# Minibinder designs against an archaeal ACT domain-containing protein

The target was an ACT domain-containing protein from Archaea.

Target sequence: MGMVESYRATIEWVGPAKLGTILLSAASRPGCSANLIETGGEVRLIVTIEDESIQSLRDTVDDLMVALADIEENDQ

Starting binder: MEKEKKIKTRGLLKIIRMIFRELMDFIEKNLIGKDIKVSFEIVTNSLEEAIESLEKIIEQIENLKKNGIEINEKDLEKLKKLLEKLKKLQ

Here is the predicted structure of the unmutated complex.
């Protein structure tokens, strides 16, 4: 076991490539590491957030989820 | 053929945001200052997968409790009640 000094959140989303590309763009923001992977005709968006501060992690994740949820809600 | 998938796909990320907010609150109240690594994953492809993610997270918390980490039972109950609500949406 190494030093325990950080918190990590991983968000995975699977869906259509068009929406996934839009979500990736929104997830490409400070504090977030975002990646898209093709999986059987869909894409998998993986967003990882690491922080030594739980308060900073909360703020980053909340801002991210507001942006992603807004995009999903406005998707036709 | 999954009828609940069609009914609940809209707004799924909003549900995941709610899960994250409750989880962050739990972590702040119960896990800050512990010598542990906190890691969690939420899959948002369907309501069923979001439910499974929360189930896995609750299981991880139960294991921490078994290993001697002091956990506020009311805070854990809030997560379990959220899980129950999600299951009723199916």
């Amino acid at each position: 076991m190494g030093m325990v000094e950080s918190y990590r959140a991983t968000i995975e989303w699977v869906g259509p490539a068009k929406l996934g590309t839009i979500l990736l763009s929104a997830a490409s923001r400070p504090g977030c590491s975002a990646n898209l992977i093709e999986t059987g005709g869909e894409v998998r968006l993986i967003v990882t957030i690491e922080d030594e501060s739980i308060q900073s992690l909360r703020d980053t994740v909340d801002d991210l989820m507001v942006a992603l949820a807004d995009i999903e809600e406005n998707d036709q | 053929m999954e009828k609940e998938k069609k009914i609940k796909t809209r707004g799924l990320l909003k549900i995941i945001r709610m899960i994250f907010r409750e989880l962050m609150d739990f972590i702040e109240k119960n896990l800050i200052g512990k010598d542990i690594k906190v890691s969690f994953e939420i899959v948002t492809n369907s309501l069923e997968e979001a439910i499974e993610s929360l189930e896995k997270i609750i299981e991880q918390i139960e294991n921490l409790k078994k290993n001697g980490i002091e956990i506020n039972e009311k805070d854990l109950e809030k997560l379990k009640k959220l899980l129950e609500k999600l299951k009723k949406l199916q």

The structures and binding effects described here, however plausible, were computed and not measured.

## Asp25→Ser + Glu28→Gln + Phe40→Val

On the binder's helix, Asp25 grazed target Arg58, while Glu28 formed a salt bridge with it and lay against target Ile54. Phe40, in the binder's second strand, paired its backbone with target Arg8 and Thr10 and covered Ala9. Predicted affinity was essentially unchanged, and the start remained the running best. Gln28 hydrogen-bonded to target Gln55 and Arg58, perhaps compensating for the salt bridge. Val40 gave up Ala9 but kept the backbone pairing.

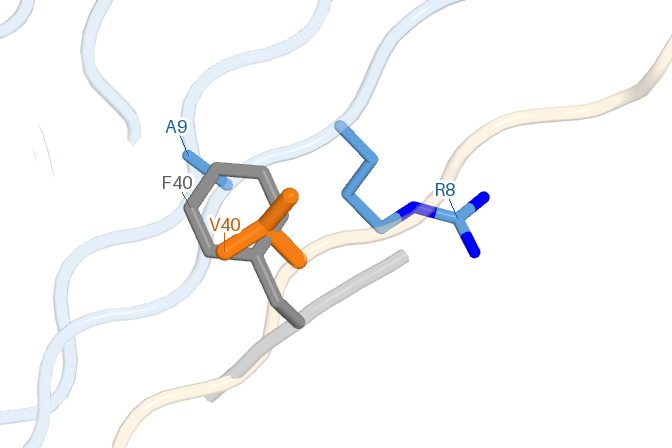
Phe40→Val beside target Arg8 and Ala9, with the old side chain gray, the new one orange and target residues blue. Here and below, any dashes link polar atoms that lie close in one sampled model; the text goes by what most predictions agree on, which may be fewer bonds.

## Leu13→Val + Glu28→Phe

Leu13, early in the binder's helix, sat among target Trp13, Leu23, Leu68, Ala69 and Glu72, and binder Glu28 bridged to target Arg58. The pair of edits was predicted to diminish binding and was dropped. The complex could not be modelled reliably, so no contacts explain the result, although valine offers less nonpolar surface and phenylalanine cannot form a salt bridge.

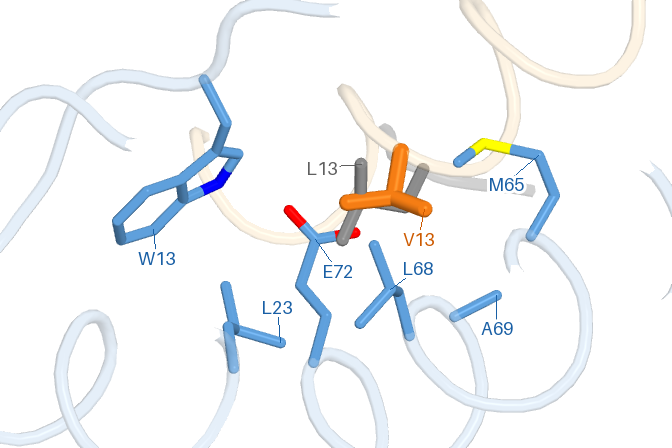
Leu13→Val among target Trp13, Leu23, Leu68, Ala69 and Glu72.

## Leu13→Ile + Ile16→Ala + Asn45→Asp

Binder Leu13 occupied that largely nonpolar pocket, Ile16 rested on target Met65 a turn later, and the loop residue Asn45 touched target Val14. Predicted affinity was much higher, making this design the running best.

Ile13 kept the pocket contacts except Leu23, and Ala16 only brushed target Ile11 and Met65. Asp45 stayed on Val14 and added a salt bridge to target Arg44, while binder Leu12 lost a backbone hydrogen bond to target Glu72. The new charge pair or a less crowded helix face may have helped, but no edit was tested alone.

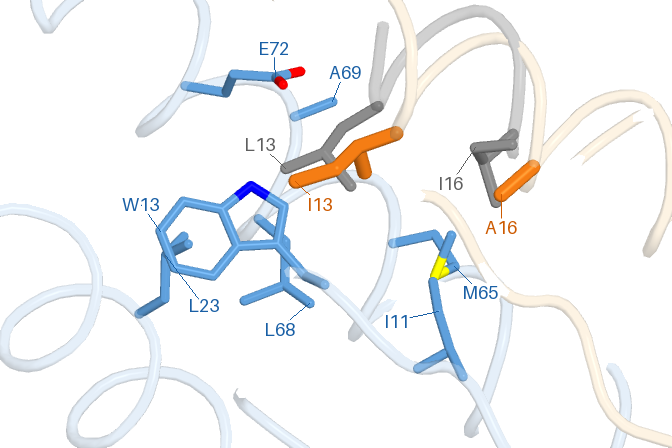
Leu13→Ile and Ile16→Ala with target Ile11, Trp13, Met65, Leu68 and Glu72.

## Phe40→Tyr + Val43→His + Asp45→Leu

Binder Phe40 paired with the target strand, Val43 leaned on target Glu12, and Asp45 held target Arg44. This design had lower predicted affinity and was set aside. Tyr40 lost the backbone bonds, His43 scarcely reached Glu12, and Leu45 touched target Trp13 and Val14 without a salt bridge. New packing by binder Ile42 apparently could not offset the lost polar bonds.

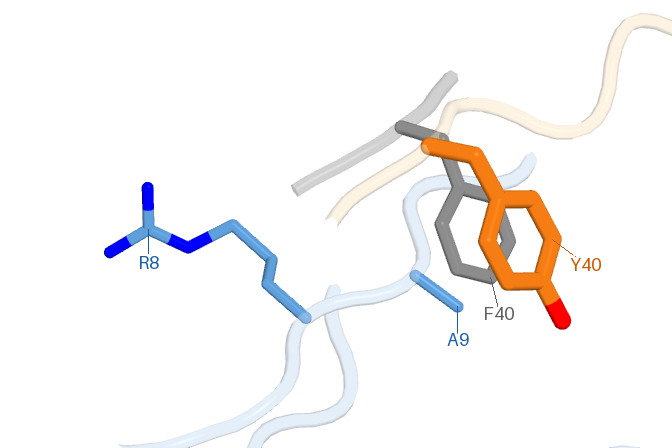
Phe40→Tyr next to target Arg8 and Ala9.

## Gly11→Ser + Leu12→Gly + Ile27→Leu

The binder's loop residues Gly11 and Leu12 skimmed target Glu72, and its helical Ile27 nestled against target Tyr7 and Ile54. Together the edits were predicted to diminish binding, and none was kept. Neither new loop residue held a contact, and Leu27 only grazed Ile54. Looser packing or a more flexible loop could account for the decline.

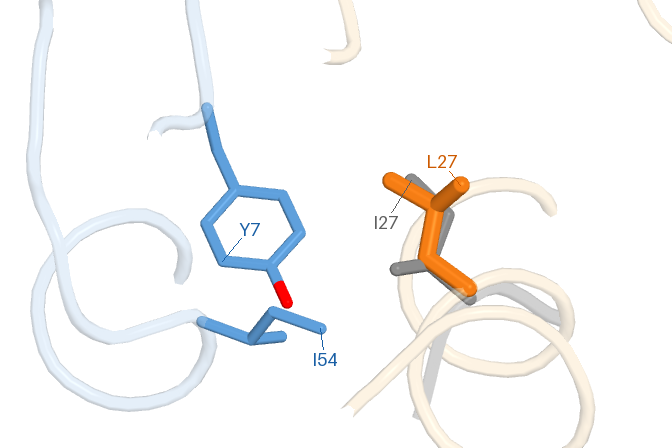
Ile27→Leu near target Tyr7 and Ile54.

## Ile13→Lys + Lys14→Glu

Binder Ile13 filled the pocket by target Trp13, and neighboring Lys14 formed a salt bridge with target Glu73. Predicted affinity came out far lower, so the running best stood. Lys13 retained only target Leu68 and Glu72, Glu14 found no partner, and binder Arg17 lost its bridge to target Asp62. A charge in a nonpolar pocket and an acid beside an acidic patch were probably both unfavorable.

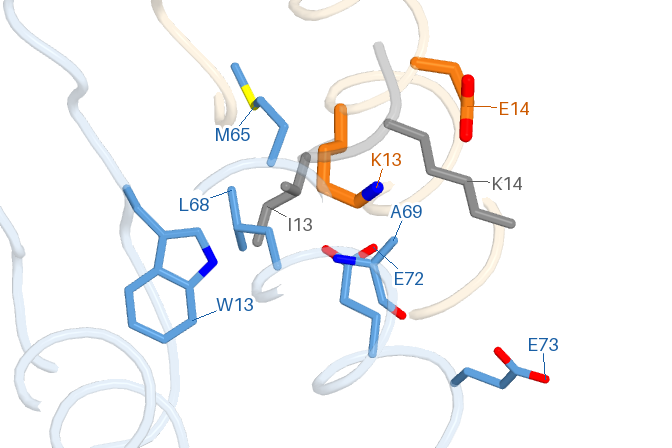
Ile13→Lys and Lys14→Glu with target Trp13, Leu68, Glu72 and Glu73.

## Arg17→Gly + Phe40→Tyr

From the binder's helix, Arg17 lay across target Met65 and Val66 and bridged to Asp62, while binder Phe40 paired with target Arg8 and Thr10. The edits were predicted to diminish binding sharply and were discarded. Gly17 hardly touched Met65, and Tyr40 bonded only to Thr10. Glycine removed both charge and packing and may have loosened the helix, though tyrosine, again accompanied by poorer pairing, could have contributed.

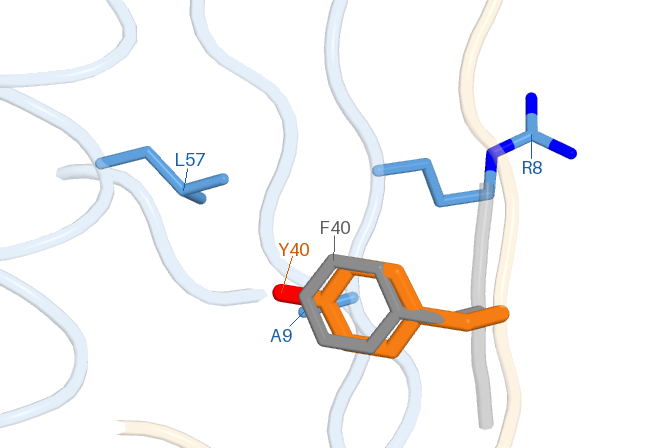
Phe40→Tyr with target Arg8, Ala9 and Leu57.

## Arg10→Lys + Val43→Lys

Arg10, in the loop before the binder's helix, made glancing contact with target Glu72, and binder Val43 lay against target Glu12. This combination was predicted to boost binding greatly and became the running best. Lys10 settled against Glu72 and hydrogen-bonded to the backbone of target Asp75, while Lys43 stayed on Glu12. Both lysines plausibly suited their acidic surroundings, although neither formed a salt bridge.

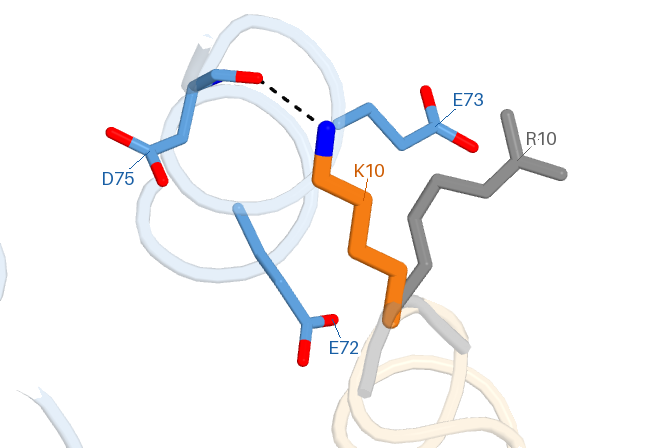
Arg10→Lys beside target Glu72, Glu73 and Asp75.

## Lys34→Phe + Lys37→Leu

The binder's loop residue Lys34 had no lasting contact, and Lys37 in its second strand just reached target Ser6. Predicted affinity was much lower, and both lysines were retained. Neither replacement engaged the target, and binder Phe20 and Met24 lost contact with target Ala9 and Val61, respectively. The local contacts do not explain so large an effect; removing positive charge against an acidic target is one possibility.

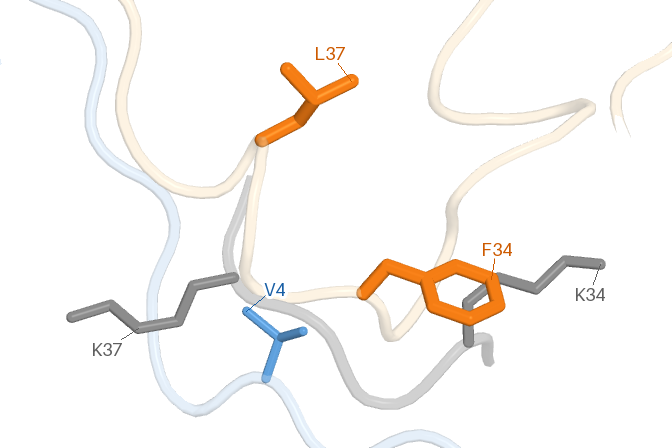
Lys37→Leu and Lys34→Phe with target Val4, the old binder laid onto the new pose.

## Arg17→Gln + Met24→Gln + Asp45→Ala

Binder Arg17 and Asp45 bridged to target Asp62 and Arg44, and the helical Met24 lay against target Leu57, Arg58 and Val61. With far lower predicted affinity, this design was rejected. Both bridges disappeared, Gln24 kept only Arg58, and the strand pairing frayed. Lost charge pairs and a polar amide on a nonpolar patch probably shared the cost.

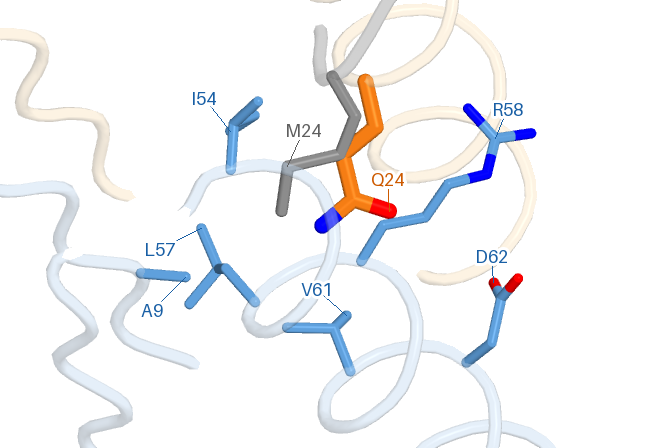
Met24→Gln among target Ile54, Leu57, Arg58 and Val61.

## Lys3→Leu + Lys5→Ile

Lys3 and Lys5 belonged to the binder's first strand, and neither had a stable contact with the target. Replacing them was predicted to boost binding, and the design became the running best.

The pose shifted, and the first strand took over from the second in pairing with the target. Leu3 made backbone bonds to target Ser6 and Arg8 and touched Tyr7, Ile5 bonded to target Arg8 and Thr10, and binder Met1 extended the pairing to target Val4. Binder Phe20 and Met24 lost some packing. Because the new bonds involved the backbone, the nonpolar side chains probably helped by making this strand easier to bury.

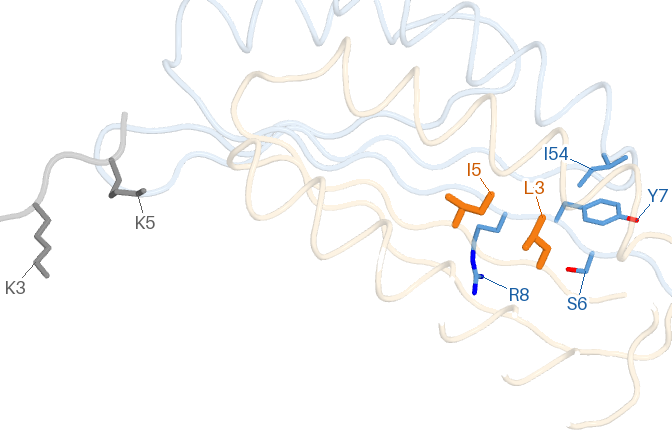
Lys3→Leu and Lys5→Ile with target Ser6, Tyr7, Arg8 and Ile54, the old binder laid onto the new pose.

## Leu3→Tyr + Ile5→Met

Binder Leu3 and Ile5 paired with the target strand from Ser6 to Thr10. Predicted affinity was lower after these edits, which were not carried forward. The backbone bonds survived, Tyr3 additionally reached target Ile54 and Leu57, and Met5 touched target Ala9. The added contacts leave the decline unexplained, though tyrosine's bulk or methionine's weaker preference for strands may have mattered.

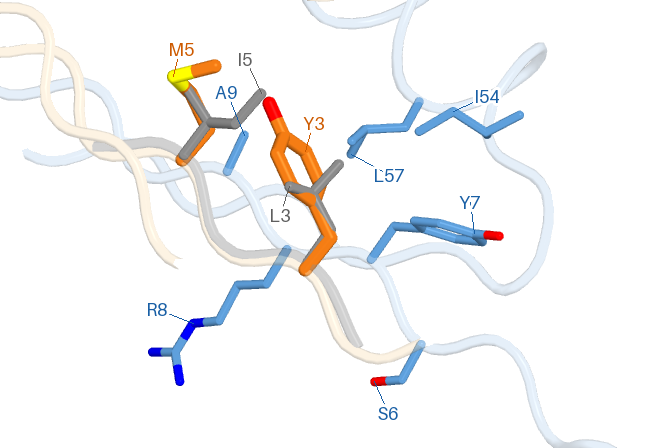
Leu3→Tyr and Ile5→Met with target Tyr7, Ala9, Ile54 and Leu57.

## Leu3→Tyr + Thr9→Trp

Binder Leu3 touched target Tyr7, and Thr9, ending the first strand, paired with target Glu12 and Val14 beside Trp13. These edits were predicted to diminish binding severely and were dropped. Tyr3 kept its pairing. Trp9 reached target Ile11, Leu68 and Glu72 but lost the Val14 bond, and binder Ile13 parted from target Trp13. The large ring may have crowded the pocket used by Ile13.

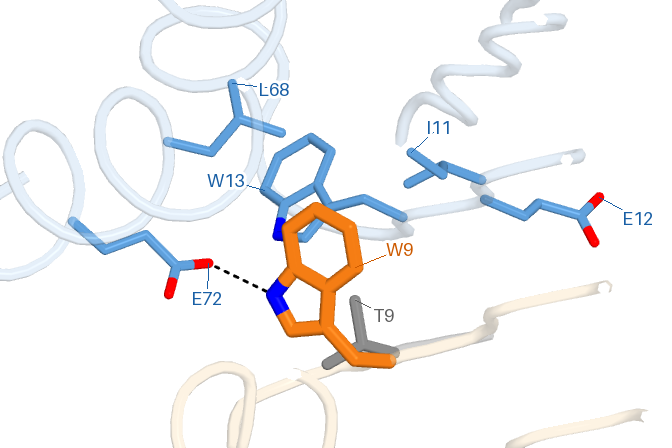
Thr9→Trp among target Ile11, Glu12, Trp13, Leu68 and Glu72.

## Gly11→Ser + Ile32→Gly

In the loops flanking the binder's helix, Gly11 brushed target Trp13 and Glu72, and Ile32 rested on target Tyr7 and Ile54. Predicted affinity hardly moved, leaving the running best in place. Ser11 grazed Glu72 and Gly32 lost contact, while binder Lys10 gained a backbone hydrogen bond to target Trp13. The Ile32 packing therefore seemed either dispensable or compensated.

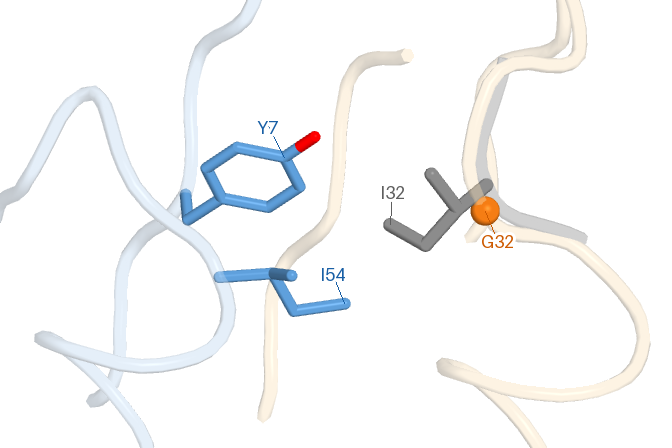
Ile32→Gly near target Tyr7 and Ile54.

## Met1→Arg + Thr9→Ile + Ala16→Phe

Met1 and Thr9 fastened the ends of the binder's first strand, at target Val4 and Ser6 and at Glu12 and Val14. Binder Ala16 lightly touched target Met65. The design had much lower predicted affinity and was not kept.

Arg1 traded its backbone pairing for a salt bridge to target Glu5, and Ile9 lost the Val14 bond. Phe16 pressed on target Val61 and Met65, while binder Ile7, Ile13 and Lys14 lost contacts. A strand loosened at both ends and a bulky wedge under the helix are both plausible causes.

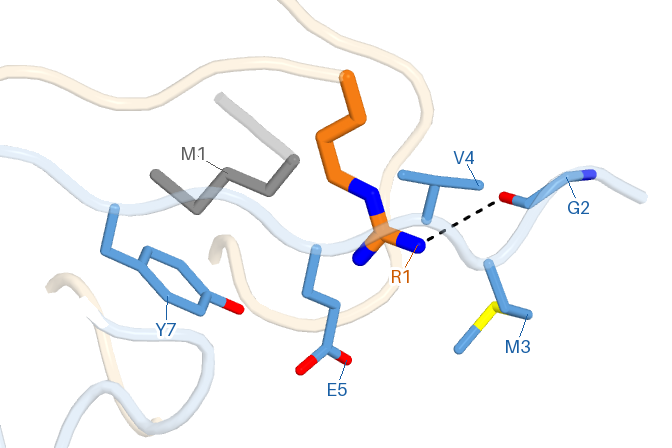
Met1→Arg beside target Met3, Val4, Glu5 and Tyr7.

## Ile5→Lys + Ile7→Leu + Lys8→Tyr

Binder Ile5 and Ile7 paired with target Arg8, Thr10 and Glu12, with Ile7 also covering Ile11 and Met65. Binder Lys8 grazed target Glu12. The edits were predicted to diminish binding, so the running best stayed. None of the new residues held the target, binder Met1 came unpaired, and the pose shifted, returning binder Phe20 to target Ala9 and Ile11. This suggested that first-strand pairing depended on nonpolar, strand-favoring residues at its center.

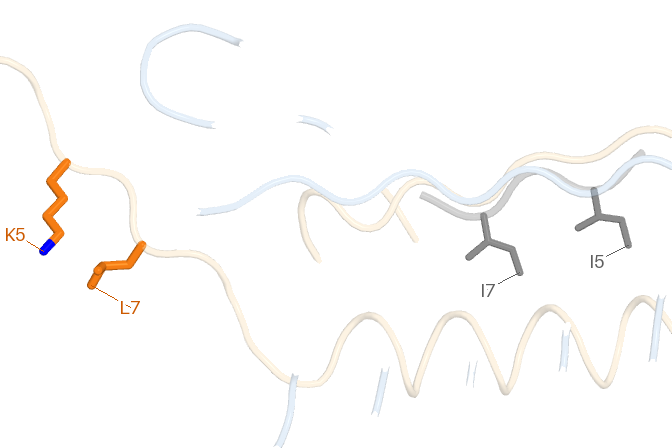
Ile7→Leu and Ile5→Lys, with the old binder laid onto the new pose and no target residue close enough to draw.

## Met24→Ile + Asp25→Glu

On the binder's helix, Met24 contacted target Ile54 and Arg58, and Asp25 skimmed the same arginine. Predicted affinity was about equal, and the edits were not adopted. Ile24 kept both partners, while Glu25 had none. Another nonpolar side chain apparently served as well at position 24.

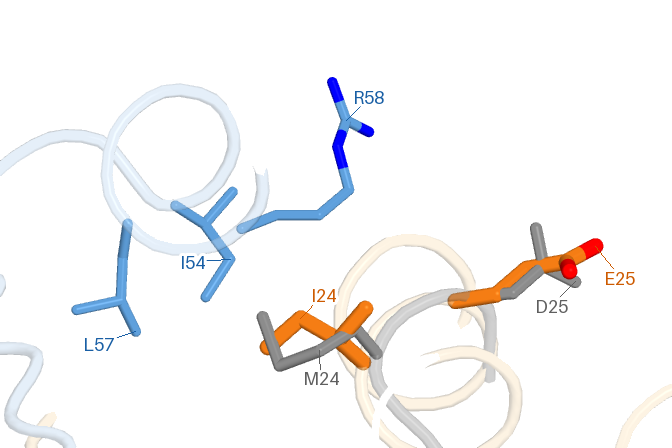
Met24→Ile and Asp25→Glu with target Ile54, Leu57 and Arg58.

## Met1→Leu + Phe20→Gln

Binder Met1 paired with target Val4 and Ser6, and Phe20 lay mid-helix against target Arg58, Val61 and Met65. No appreciable change in binding was predicted, and the running best was retained. Leu1 kept the Ser6 bond and contact with target Tyr7 but lost Val4. Gln20 still touched Val61 and Met65 and hydrogen-bonded to target Asp62, which may have made up for the missing ring.

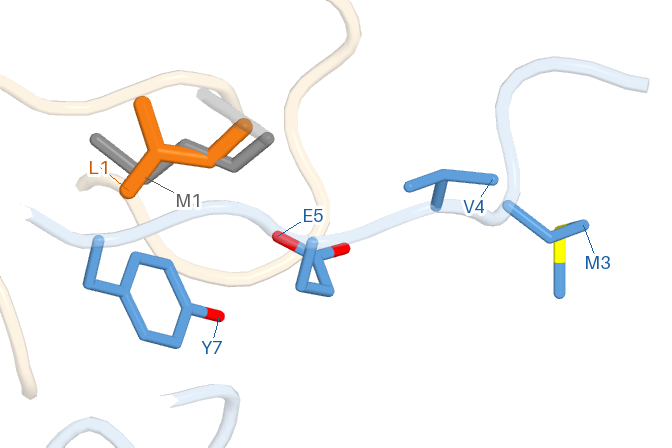
Met1→Leu beside target Met3, Val4, Glu5 and Tyr7.

## Lys3→Leu + Lys5→Ile + Arg10→Lys + Leu13→Ile + Ile16→Ala + Val43→Lys + Asn45→Asp

The best design overall carried these edits. Its predicted affinity was far higher than that of the start, and its interface was modelled with confidence.

Final binder: MELEIKIKTKGLIKIARMIFRELMDFIEKNLIGKDIKVSFEIKTDSLEEAIESLEKIIEQIENLKKNGIEINEKDLEKLKKLLEKLKKLQ

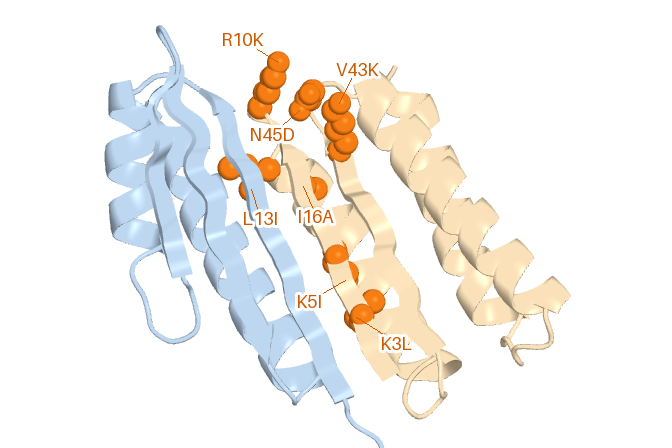
The whole final complex, with the target pale blue, the binder pale orange and side chains that differ from the start as orange spheres.

The predictions favored a binder that paired one strand with target Val4 through Val14 and laid a helix along target Ile54 through Glu73. Binder positions 1, 3, 5, 7 and 9 carried the pairing, best with methionine or leucine at 1, leucine at 3, isoleucine at 5 and 7, and threonine at 9. Lys10, Lys43 and Asp45 entered in the earlier pose and were not among the main final contacts, so their remaining value was uncertain.

On the binder's helix, the predictions favored isoleucine at 13, a small residue at 16 and a nonpolar one at 24. Positive side chains complemented the target's acids, with Lys14 facing target Glu73 and Arg17 and Arg21 facing target Asp62. Binder positions 20, 25, 28 and 32 appeared more tolerant.

Designs with lower predicted affinity included those that put charge at binder position 13, placed aromatic bulk at 3, 9 or 16, or removed positive charge at 14, 17, 34 or 37. These edits always came in groups, so each preference is an inference. Across the series, the predictions favored preserving strand pairing and salt bridges over adding contacts with larger side chains.